# Substitutions in an antibody Fv against a Xanthomonas SmpA/OmlA protein

The target is a lipoprotein SmpA/OmlA domain-containing protein from Xanthomonas.

Target sequence: MQTAQDFDATAWKSQRGVAFEDNTRIYMTEALKQVIHVGMRREDVIALLGPPDYTEKGEITSTDAYYLGISPYAADTQEYDIQYQDGKVVSHRTVQG

Starting Fv, numbered sequentially along each chain: VH: QVQLQESGPGLVKPSETLSLTCTVSGFDVRFNFLHWVRQAPGKGLEWLGVINPFRITIYNTPFTSRLTISVDTSKNQFSLKLSSVTAADTAVYYCARALKKRFAHWGQGTLVTVSS VL: EIVLTQSPDFQSVTPKEKVTITCRASQSVGNDLHWYQQKPDQSPKLLIKHASTLESGIPSRFSGSGSGTDFTLTINSLEAEDAATYYCQQRSNGIATFGQGTKLEIK

In silico complex, binder last:
Amino acid sequence: MQTAQDFDATAWKSQRGVAFEDNTRIYMTEALKQVIHVGMRREDVIALLGPPDYTEKGEITSTDAYYLGISPYAADTQEYDIQYQDGKVVSHRTVQG
Amino acid sequence: QVQLQESGPGLVKPSETLSLTCTVSGFDVRFNFLHWVRQAPGKGLEWLGVINPFRITIYNTPFTSRLTISVDTSKNQFSLKLSSVTAADTAVYYCARALKKRFAHWGQGTLVTVSS
Amino acid sequence: EIVLTQSPDFQSVTPKEKVTITCRASQSVGNDLHWYQQKPDQSPKLLIKHASTLESGIPSRFSGSGSGTDFTLTINSLEAEDAATYYCQQRSNGIATFGQGTKLEIK
Repeated sequence: MQTAQDFDATAWKSQRGVAFEDNTRIYMTEALKQVIHVGMRREDVIALLGPPDYTEKGEITSTDAYYLGISPYAADTQEYDIQYQDGKVVSHRTVQG
Repeated sequence: QVQLQESGPGLVKPSETLSLTCTVSGFDVRFNFLHWVRQAPGKGLEWLGVINPFRITIYNTPFTSRLTISVDTSKNQFSLKLSSVTAADTAVYYCARALKKRFAHWGQGTLVTVSS
Repeated sequence: EIVLTQSPDFQSVTPKEKVTITCRASQSVGNDLHWYQQKPDQSPKLLIKHASTLESGIPSRFSGSGSGTDFTLTINSLEAEDAATYYCQQRSNGIATFGQGTKLEIK
């Protein structure tokens, strides 16, 4: 079953470094959830999404964070977090940063 | 290799403006929440303010009339100006980068003494 | 303004003992409560983020718990290097506040 919106990896990658008020990643997250799966290799996710905006490493897991955008009055960003264990996706979701 | 480093004069005369610069590497000042925190000798940590990625500033209430935080994207730096200083403004000043509401990265701190 | 009140202000402690430091917020901060260690003449170091998540590189003897208004930092087997001042911090509404600090010294 295909979604009504296919994930546009080129559009996603073009938003790295774009000012938060102009960033369109926030509108792509529903399509993104359909293409990122638990068990995917980190290198395959990075090939699809490009490098993360930052990475937080824990003892067992690591998390790549992608900025989604921000309202002008926000105290923090909204981010898409992809968590890995042993180099493979174990969870992914939108979070308030 | 995230680094923040404070620089500026260590001695400022009363009634003048304290001016500090934080030079950063490992991240882009345009897309980060950039904070200043200070600590008077023997005292606790005091948050001064933040500049967000839209250049909106939020200052701690006692400082709203005296504090300016700004960004220089061409140098990957941000700065603090605190006007009309008194001896009560003597402190170690830290710049910091916030991630998800906490201060993940700190500069080493620089002591600024306000004295005649 | 959200006020954070730590307890105790000071504690003289013996190595290998369990140490508990509390932080109480004047209103709920959810899990947006973070703990820092500061040794003399050093900048603060993040220990615990989001109430209970250990920062990378921090020894597992440190742990955090709580939510809402009442939070605890625990050192389960104190080591001499843990002598420092500890601060809690919140930024749930975009305005950051710190607790007044808890100084631990070794007996």

All structures and effects on binding described here are computed, not measured.

## Heavy-chain F54I

Heavy-chain F54I, in CDR-H2, is predicted to improve binding and becomes the running best. The phenylalanine lies against target F20, E21, I70 and P72, whereas the isoleucine keeps only E21 and I70.

Nearby contacts change too. Heavy-chain F31 gains target Y67, heavy-chain P53 gains target T77, and heavy-chain F33 trades target I70, A75 and D76 for G97. A smaller side chain that is still hydrophobic may let these loops settle more favorably.

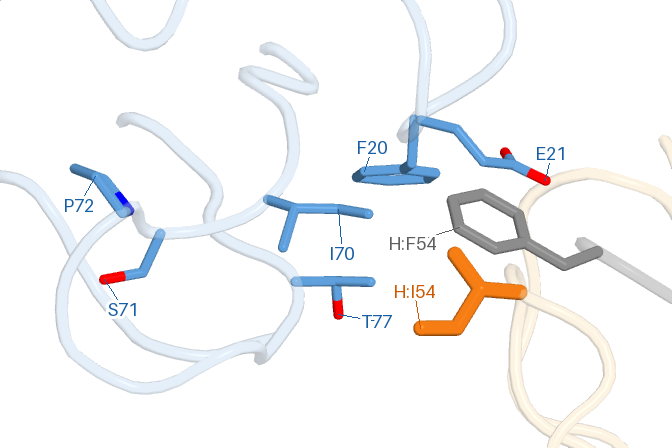
Heavy-chain F54I, with the old side chain in gray, the new one in orange, and target F20, E21, I70, S71, P72 and T77 in blue. Throughout, dashed lines are the polar contacts of just the one model drawn; the text counts only contacts that most of the models share.

## Heavy-chain R97Y

With heavy-chain R97Y, at the base of CDR-H3, predicted binding is reduced. The arginine only grazes target Y54 and Y67, and the tyrosine makes no lasting contact. Heavy-chain L99 also loses target E56, and light-chain S56 loses target K57. These wider losses suggest that the arginine helps position the loop, and it stays.

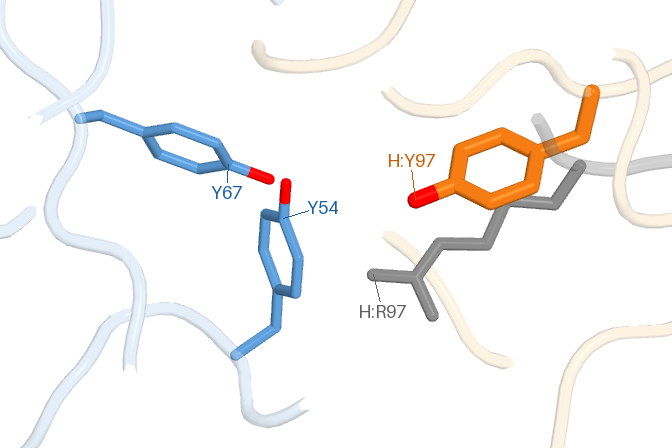
Heavy-chain R97Y beside target Y54 and Y67.

## Heavy-chain I54K

Heavy-chain I54K gives a far poorer predicted binder than the running best. The isoleucine rests against target E21 and I70, but the lysine variant cannot be placed reliably on the target. Although lysine could in principle pair with that glutamate, a charge is probably a poor replacement for compact nonpolar packing here.

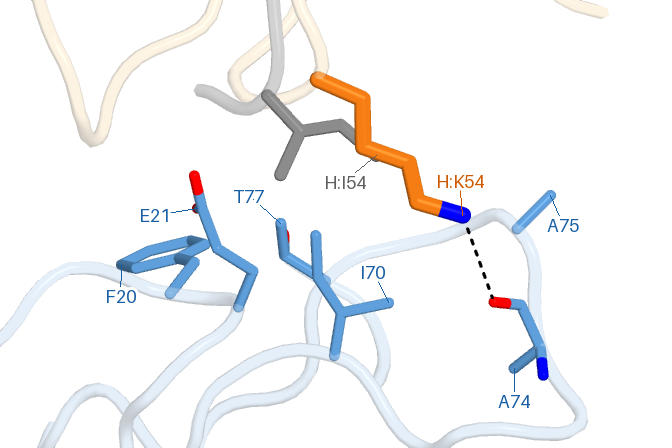
Heavy-chain I54K with target F20, E21, I70, A74, A75 and T77.

## Light-chain L54F

Predicted binding is essentially unchanged by light-chain L54F, in CDR-L2. The leucine touches target E59, while the phenylalanine finds no consistent partner. That contact seems to contribute little, as one might expect of a nonpolar side chain against a loop glutamate. The running best keeps leucine.

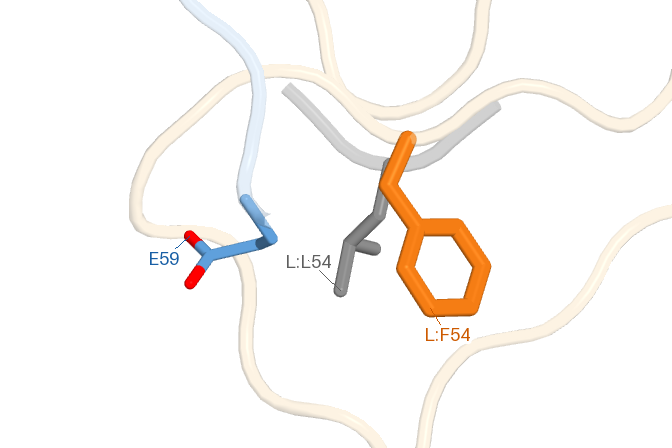
Light-chain L54F near target E59.

## Heavy-chain N32Q

Heavy-chain N32Q, in CDR-H1, is predicted to be harmless, but offers no gain and is not carried forward. Asparagine and glutamine both just brush target Y67. The extra methylene lengthens the amide's reach without apparently finding anything more to hold.

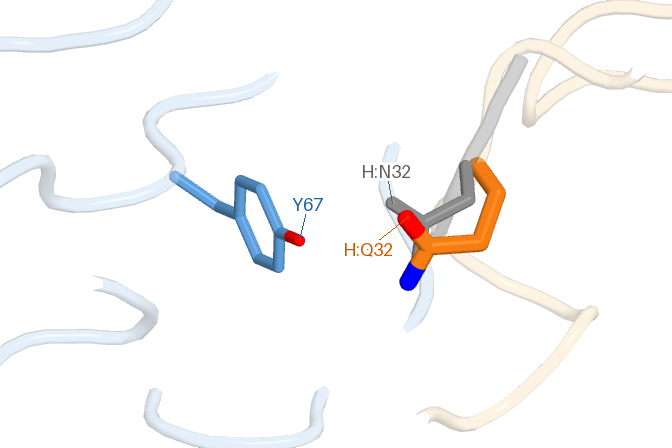
Heavy-chain N32Q beside target Y67.

## Heavy-chain F31Y

Heavy-chain F31Y is predicted to impair binding severely. This CDR-H1 phenylalanine lies along target G17, V18, A19 and F20 and also meets target Y67. The tyrosine variant has no dependable modelled arrangement, so its contacts cannot be read. One possibility is that the added hydroxyl is costly to accommodate in a largely nonpolar contact.

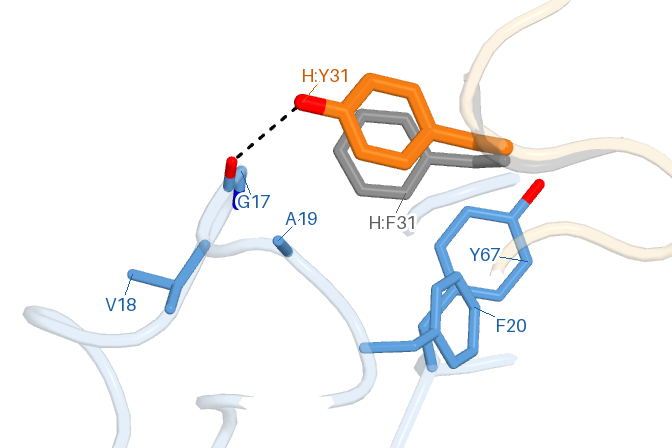
Heavy-chain F31Y with target G17, V18, A19, F20 and Y67.

## Heavy-chain F31R

At the same position, heavy-chain F31R makes a poorer predicted binder. The arginine hydrogen-bonds to the backbone of target G17 and still lies against G17 and Y67, but gives up target V18, A19 and F20. The new hydrogen bond apparently does not repay the lost hydrophobic packing, and phenylalanine remains.

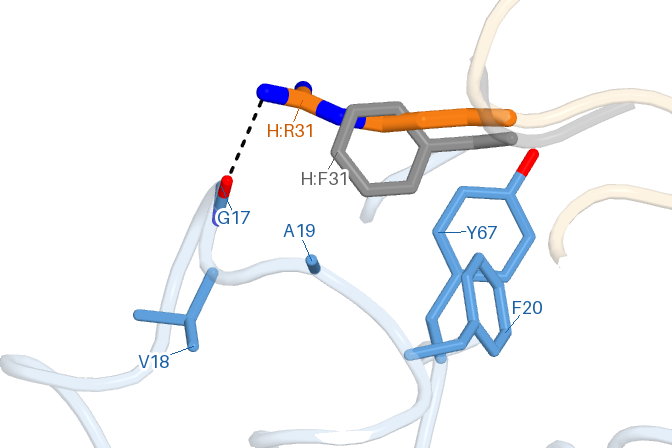
Heavy-chain F31R alongside target G17 through F20 and Y67.

## Heavy-chain I54W

Predicted binding is sharply reduced by heavy-chain I54W. The isoleucine's fit against target E21 and I70 gives way to a complex too uncertain to interpret. Since isoleucine also outperforms phenylalanine, the likely problem is size or shape: hydrophobicity alone does not seem to be enough.

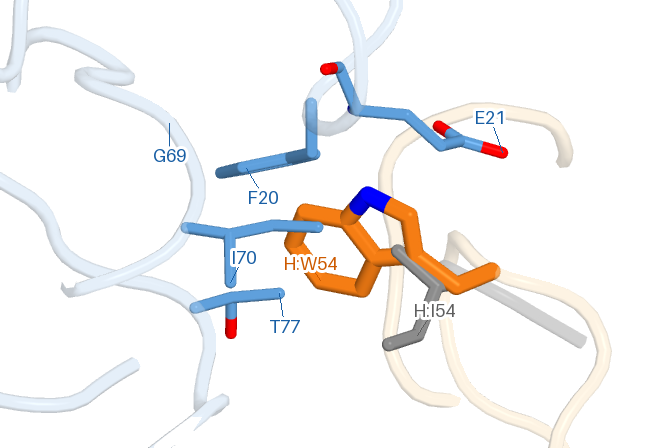
Heavy-chain I54W laid onto the earlier design's pose, with target F20, E21, G69, I70 and T77.

## Heavy-chain L99W

In CDR-H3, heavy-chain L99W is predicted to be very harmful. The leucine sits against Y54 and E56 on a target strand, while the tryptophan variant has no trustworthy placement. The rigid indole may be too large for the space that leucine occupies.

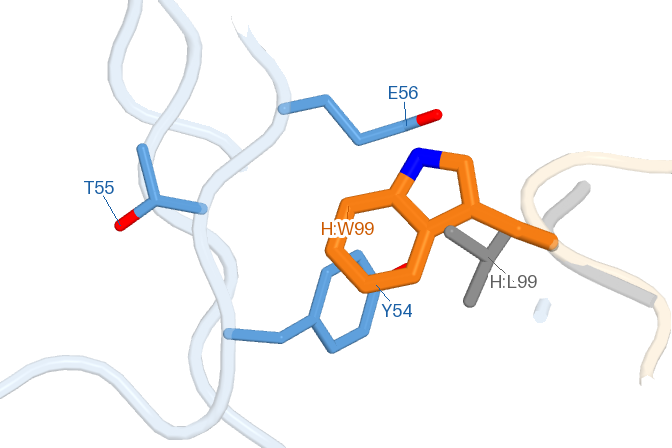
Heavy-chain L99W superimposed on the earlier design's pose, with target Y54, T55 and E56.

## Heavy-chain L99R

Heavy-chain L99R also yields a much poorer predicted binder. Leucine's partners, target Y54 and E56, could in principle offer arginine a ring to stack on and a charge to pair with, yet no convincing complex emerges. Together with the tryptophan result, this suggests a need for a nonpolar side chain of moderate size.

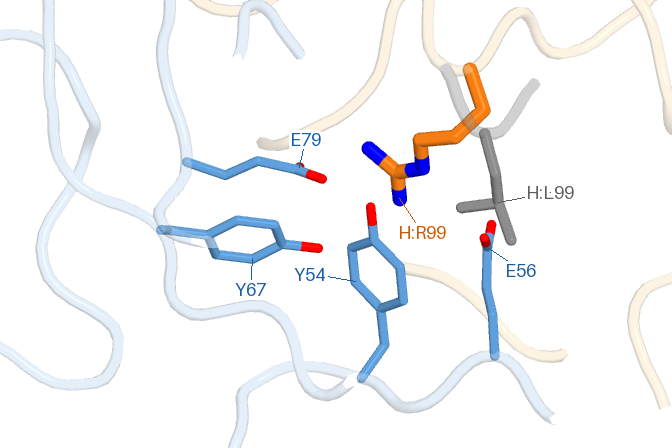
Heavy-chain L99R with target Y54, E56, Y67 and E79.

## Heavy-chain K100L

With heavy-chain K100L, predicted binding is greatly reduced. This CDR-H3 lysine forms salt bridges with target E79 and D81, hydrogen-bonds to target Y54 and leans on target V95. How the leucine variant would sit is unresolved. Leucine can supply neither the charge nor the hydrogen bond, so it probably leaves this acidic patch without a partner.

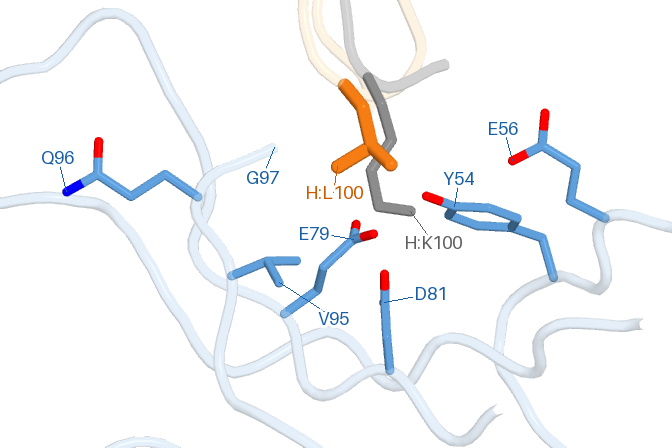
Heavy-chain K100L among target Y54, E56, E79, D81, V95, Q96 and G97.

## Heavy-chain F31L

Heavy-chain F31L leaves predicted binding about the same. Leucine keeps target G17, F20 and Y67 while letting go of V18 and A19, and heavy-chain R30 gains a hydrogen bond to the target G17 backbone. An aromatic ring therefore seems dispensable, provided the side chain stays nonpolar. The running best still carries only heavy-chain F54I.

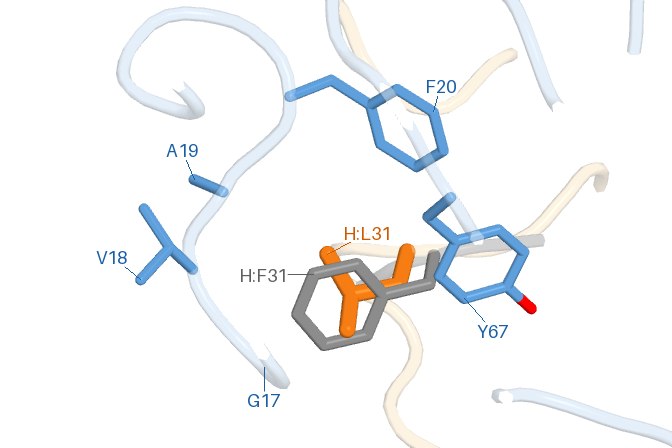
Heavy-chain F31L with target G17, V18, A19, F20 and Y67.

## Heavy-chain F33Y

Heavy-chain F33Y, in CDR-H1, gives a better predicted binder and joins heavy-chain F54I in the running best. The phenylalanine contacts only target G97. Tyrosine keeps that contact, lies against target T77 and hydrogen-bonds to it. The gain plausibly comes from adding a polar partner while preserving the ring's packing. Light-chain L54 loses target E59, a contact that already looked expendable.

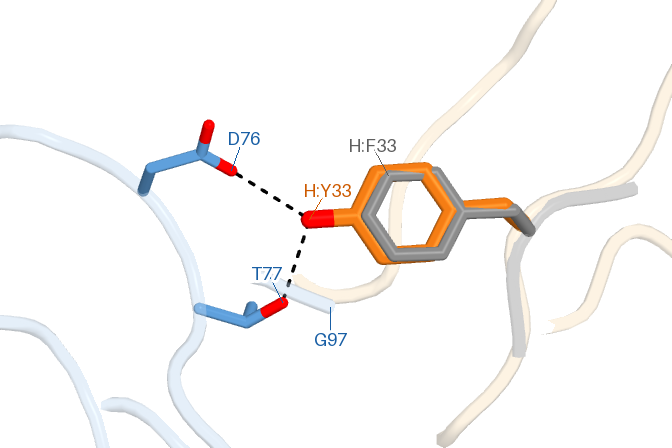
Heavy-chain F33Y beside target D76, T77 and G97.

## Heavy-chain I54N

Heavy-chain I54N is predicted to impair binding badly. Asparagine hydrogen-bonds to the backbone of target A75 but loses the isoleucine's packing against target E21 and I70. As the side chains are broadly similar in size, polarity is the likely trouble. Taken together, the variants here point to a site that prefers something both compact and hydrophobic.

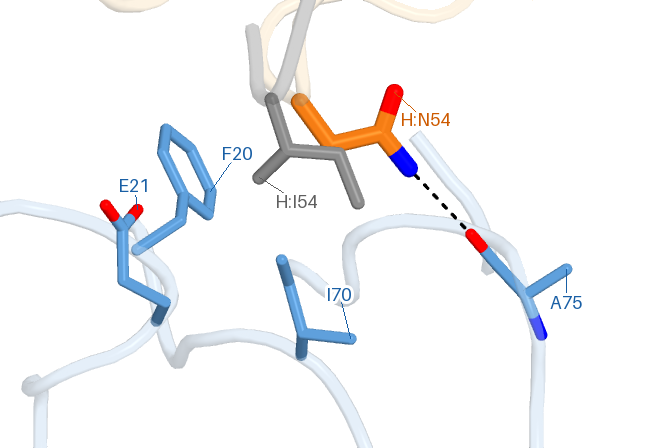
Heavy-chain I54N with target F20, E21, I70 and A75.

## Heavy-chain F31Y in the F33Y background

When heavy-chain F31Y is made with heavy-chain Y33 present, predicted binding is reduced. This time the contacts can be read: the new tyrosine hydrogen-bonds to the target G17 backbone and keeps target F20 and Y67, but loses V18 and A19. Elsewhere, heavy-chain I56 gains target A75 and light-chain L54 regains target E59.

Leucine sheds target V18 and A19 without penalty, so those losses alone do not explain the result. Tyrosine and arginine both bring a polar group here, which may cost more to desolvate than its hydrogen bond returns. Phenylalanine stays.

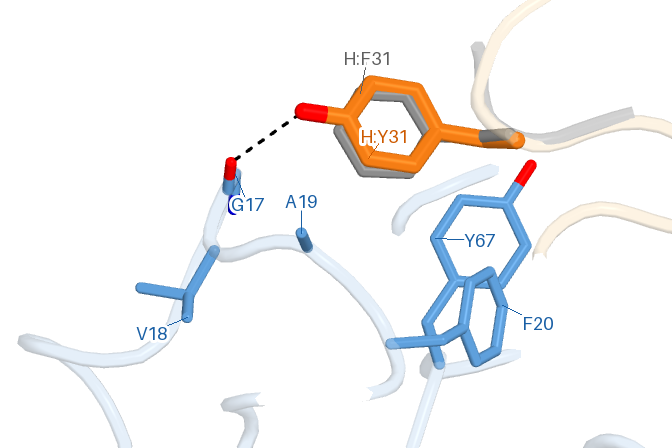
Heavy-chain F31Y alongside target G17 through F20 and Y67.

## Heavy-chain L99D

Heavy-chain L99D, in CDR-H3, is a far poorer predicted binder than the running best. The leucine lies against target Y54 and E56, while the aspartate variant's position on the target is too uncertain to show contacts. Aspartate would offer less nonpolar surface and bring a negative charge near target E56, probably causing repulsion. With tryptophan and arginine also disfavored, a medium-sized hydrophobic residue seems the best fit, and leucine is retained.

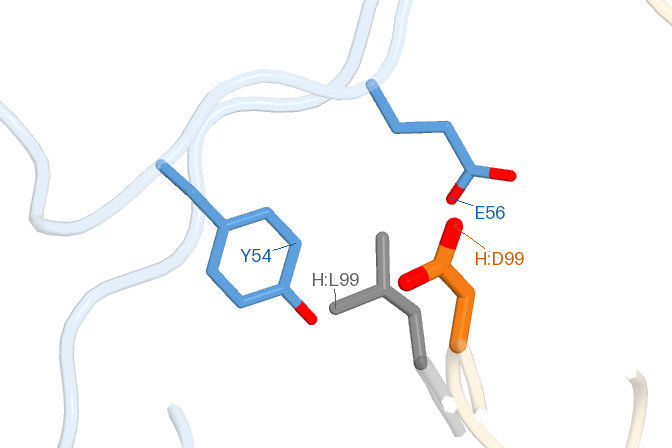
Heavy-chain L99D beside target Y54 and E56.

## Heavy-chain R30F

Heavy-chain R30F, in CDR-H1, is predicted to be helpful and is carried forward. The arginine has no stable contact with the target, whereas phenylalanine rests on target A19, plausibly extending the hydrophobic contact along that loop.

Heavy-chain I54 also gains target A75, heavy-chain F31 loses target V18, and light-chain E55 is no longer close to the like charge of target E56. Relief of that repulsion may contribute as well.

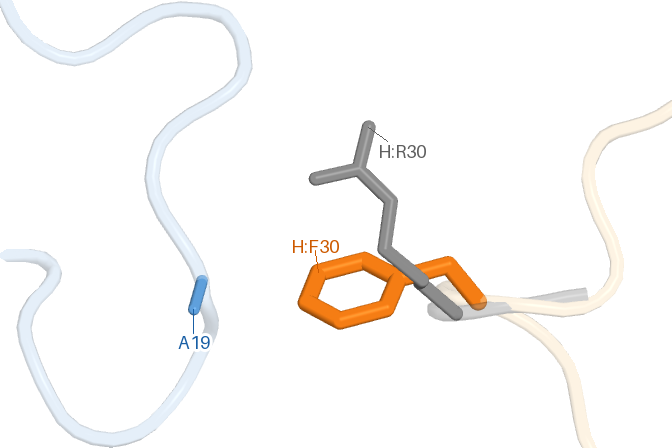
Heavy-chain R30F beside target A19.

## Heavy-chain R30F, F33Y and F54I together

The overall best design combines heavy-chain R30F, F33Y and F54I with the original light chain. It is a far better predicted binder than the starting Fv, and its interface is modelled with confidence.

Final sequence: VH: QVQLQESGPGLVKPSETLSLTCTVSGFDVFFNYLHWVRQAPGKGLEWLGVINPIRITIYNTPFTSRLTISVDTSKNQFSLKLSSVTAADTAVYYCARALKKRFAHWGQGTLVTVSS VL: EIVLTQSPDFQSVTPKEKVTITCRASQSVGNDLHWYQQKPDQSPKLLIKHASTLESGIPSRFSGSGSGTDFTLTINSLEAEDAATYYCQQRSNGIATFGQGTKLEIK

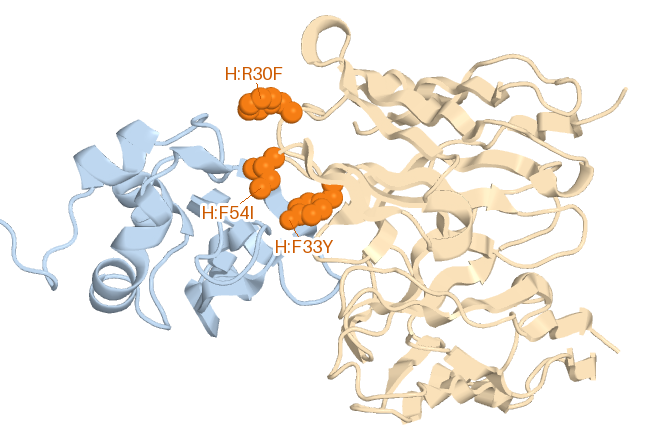
The whole final complex, with the target in pale blue, the binder in pale orange and the side chains that differ from the start as orange spheres.

## What this target wants from a binder

The predictions favor nonpolar packing around target A19, F20, Y67 and I70. Phenylalanine suits heavy-chain position 30, and either phenylalanine or leucine serves at heavy-chain position 31. At heavy-chain position 54, isoleucine is the best residue tried, with heavy-chain P53 beside it meeting target F20 and T77. Tyrosine is preferred at heavy-chain position 33, where it can hydrogen-bond to target T77.

On the target's acidic strands, the predictions favor a positive charge next to a modest hydrophobic side chain. In the final model, heavy-chain K100 forms salt bridges with target E56, E79 and D81, while heavy-chain L99 lies against target Y54 and E56. Heavy-chain R102 and light-chain K49 also pair with target E56, though no variant tests them. Heavy-chain R97 appears worth keeping despite its slight contact.

The substitutions predicted to do most harm are tryptophan or a charged residue at heavy-chain positions 54 and 99, asparagine at heavy-chain position 54, and leucine in place of heavy-chain K100. Tyrosine and arginine at heavy-chain position 31 are also best avoided. Across these variants, a substituted side chain's new hydrogen bond accompanies better predicted binding only where its existing packing is preserved.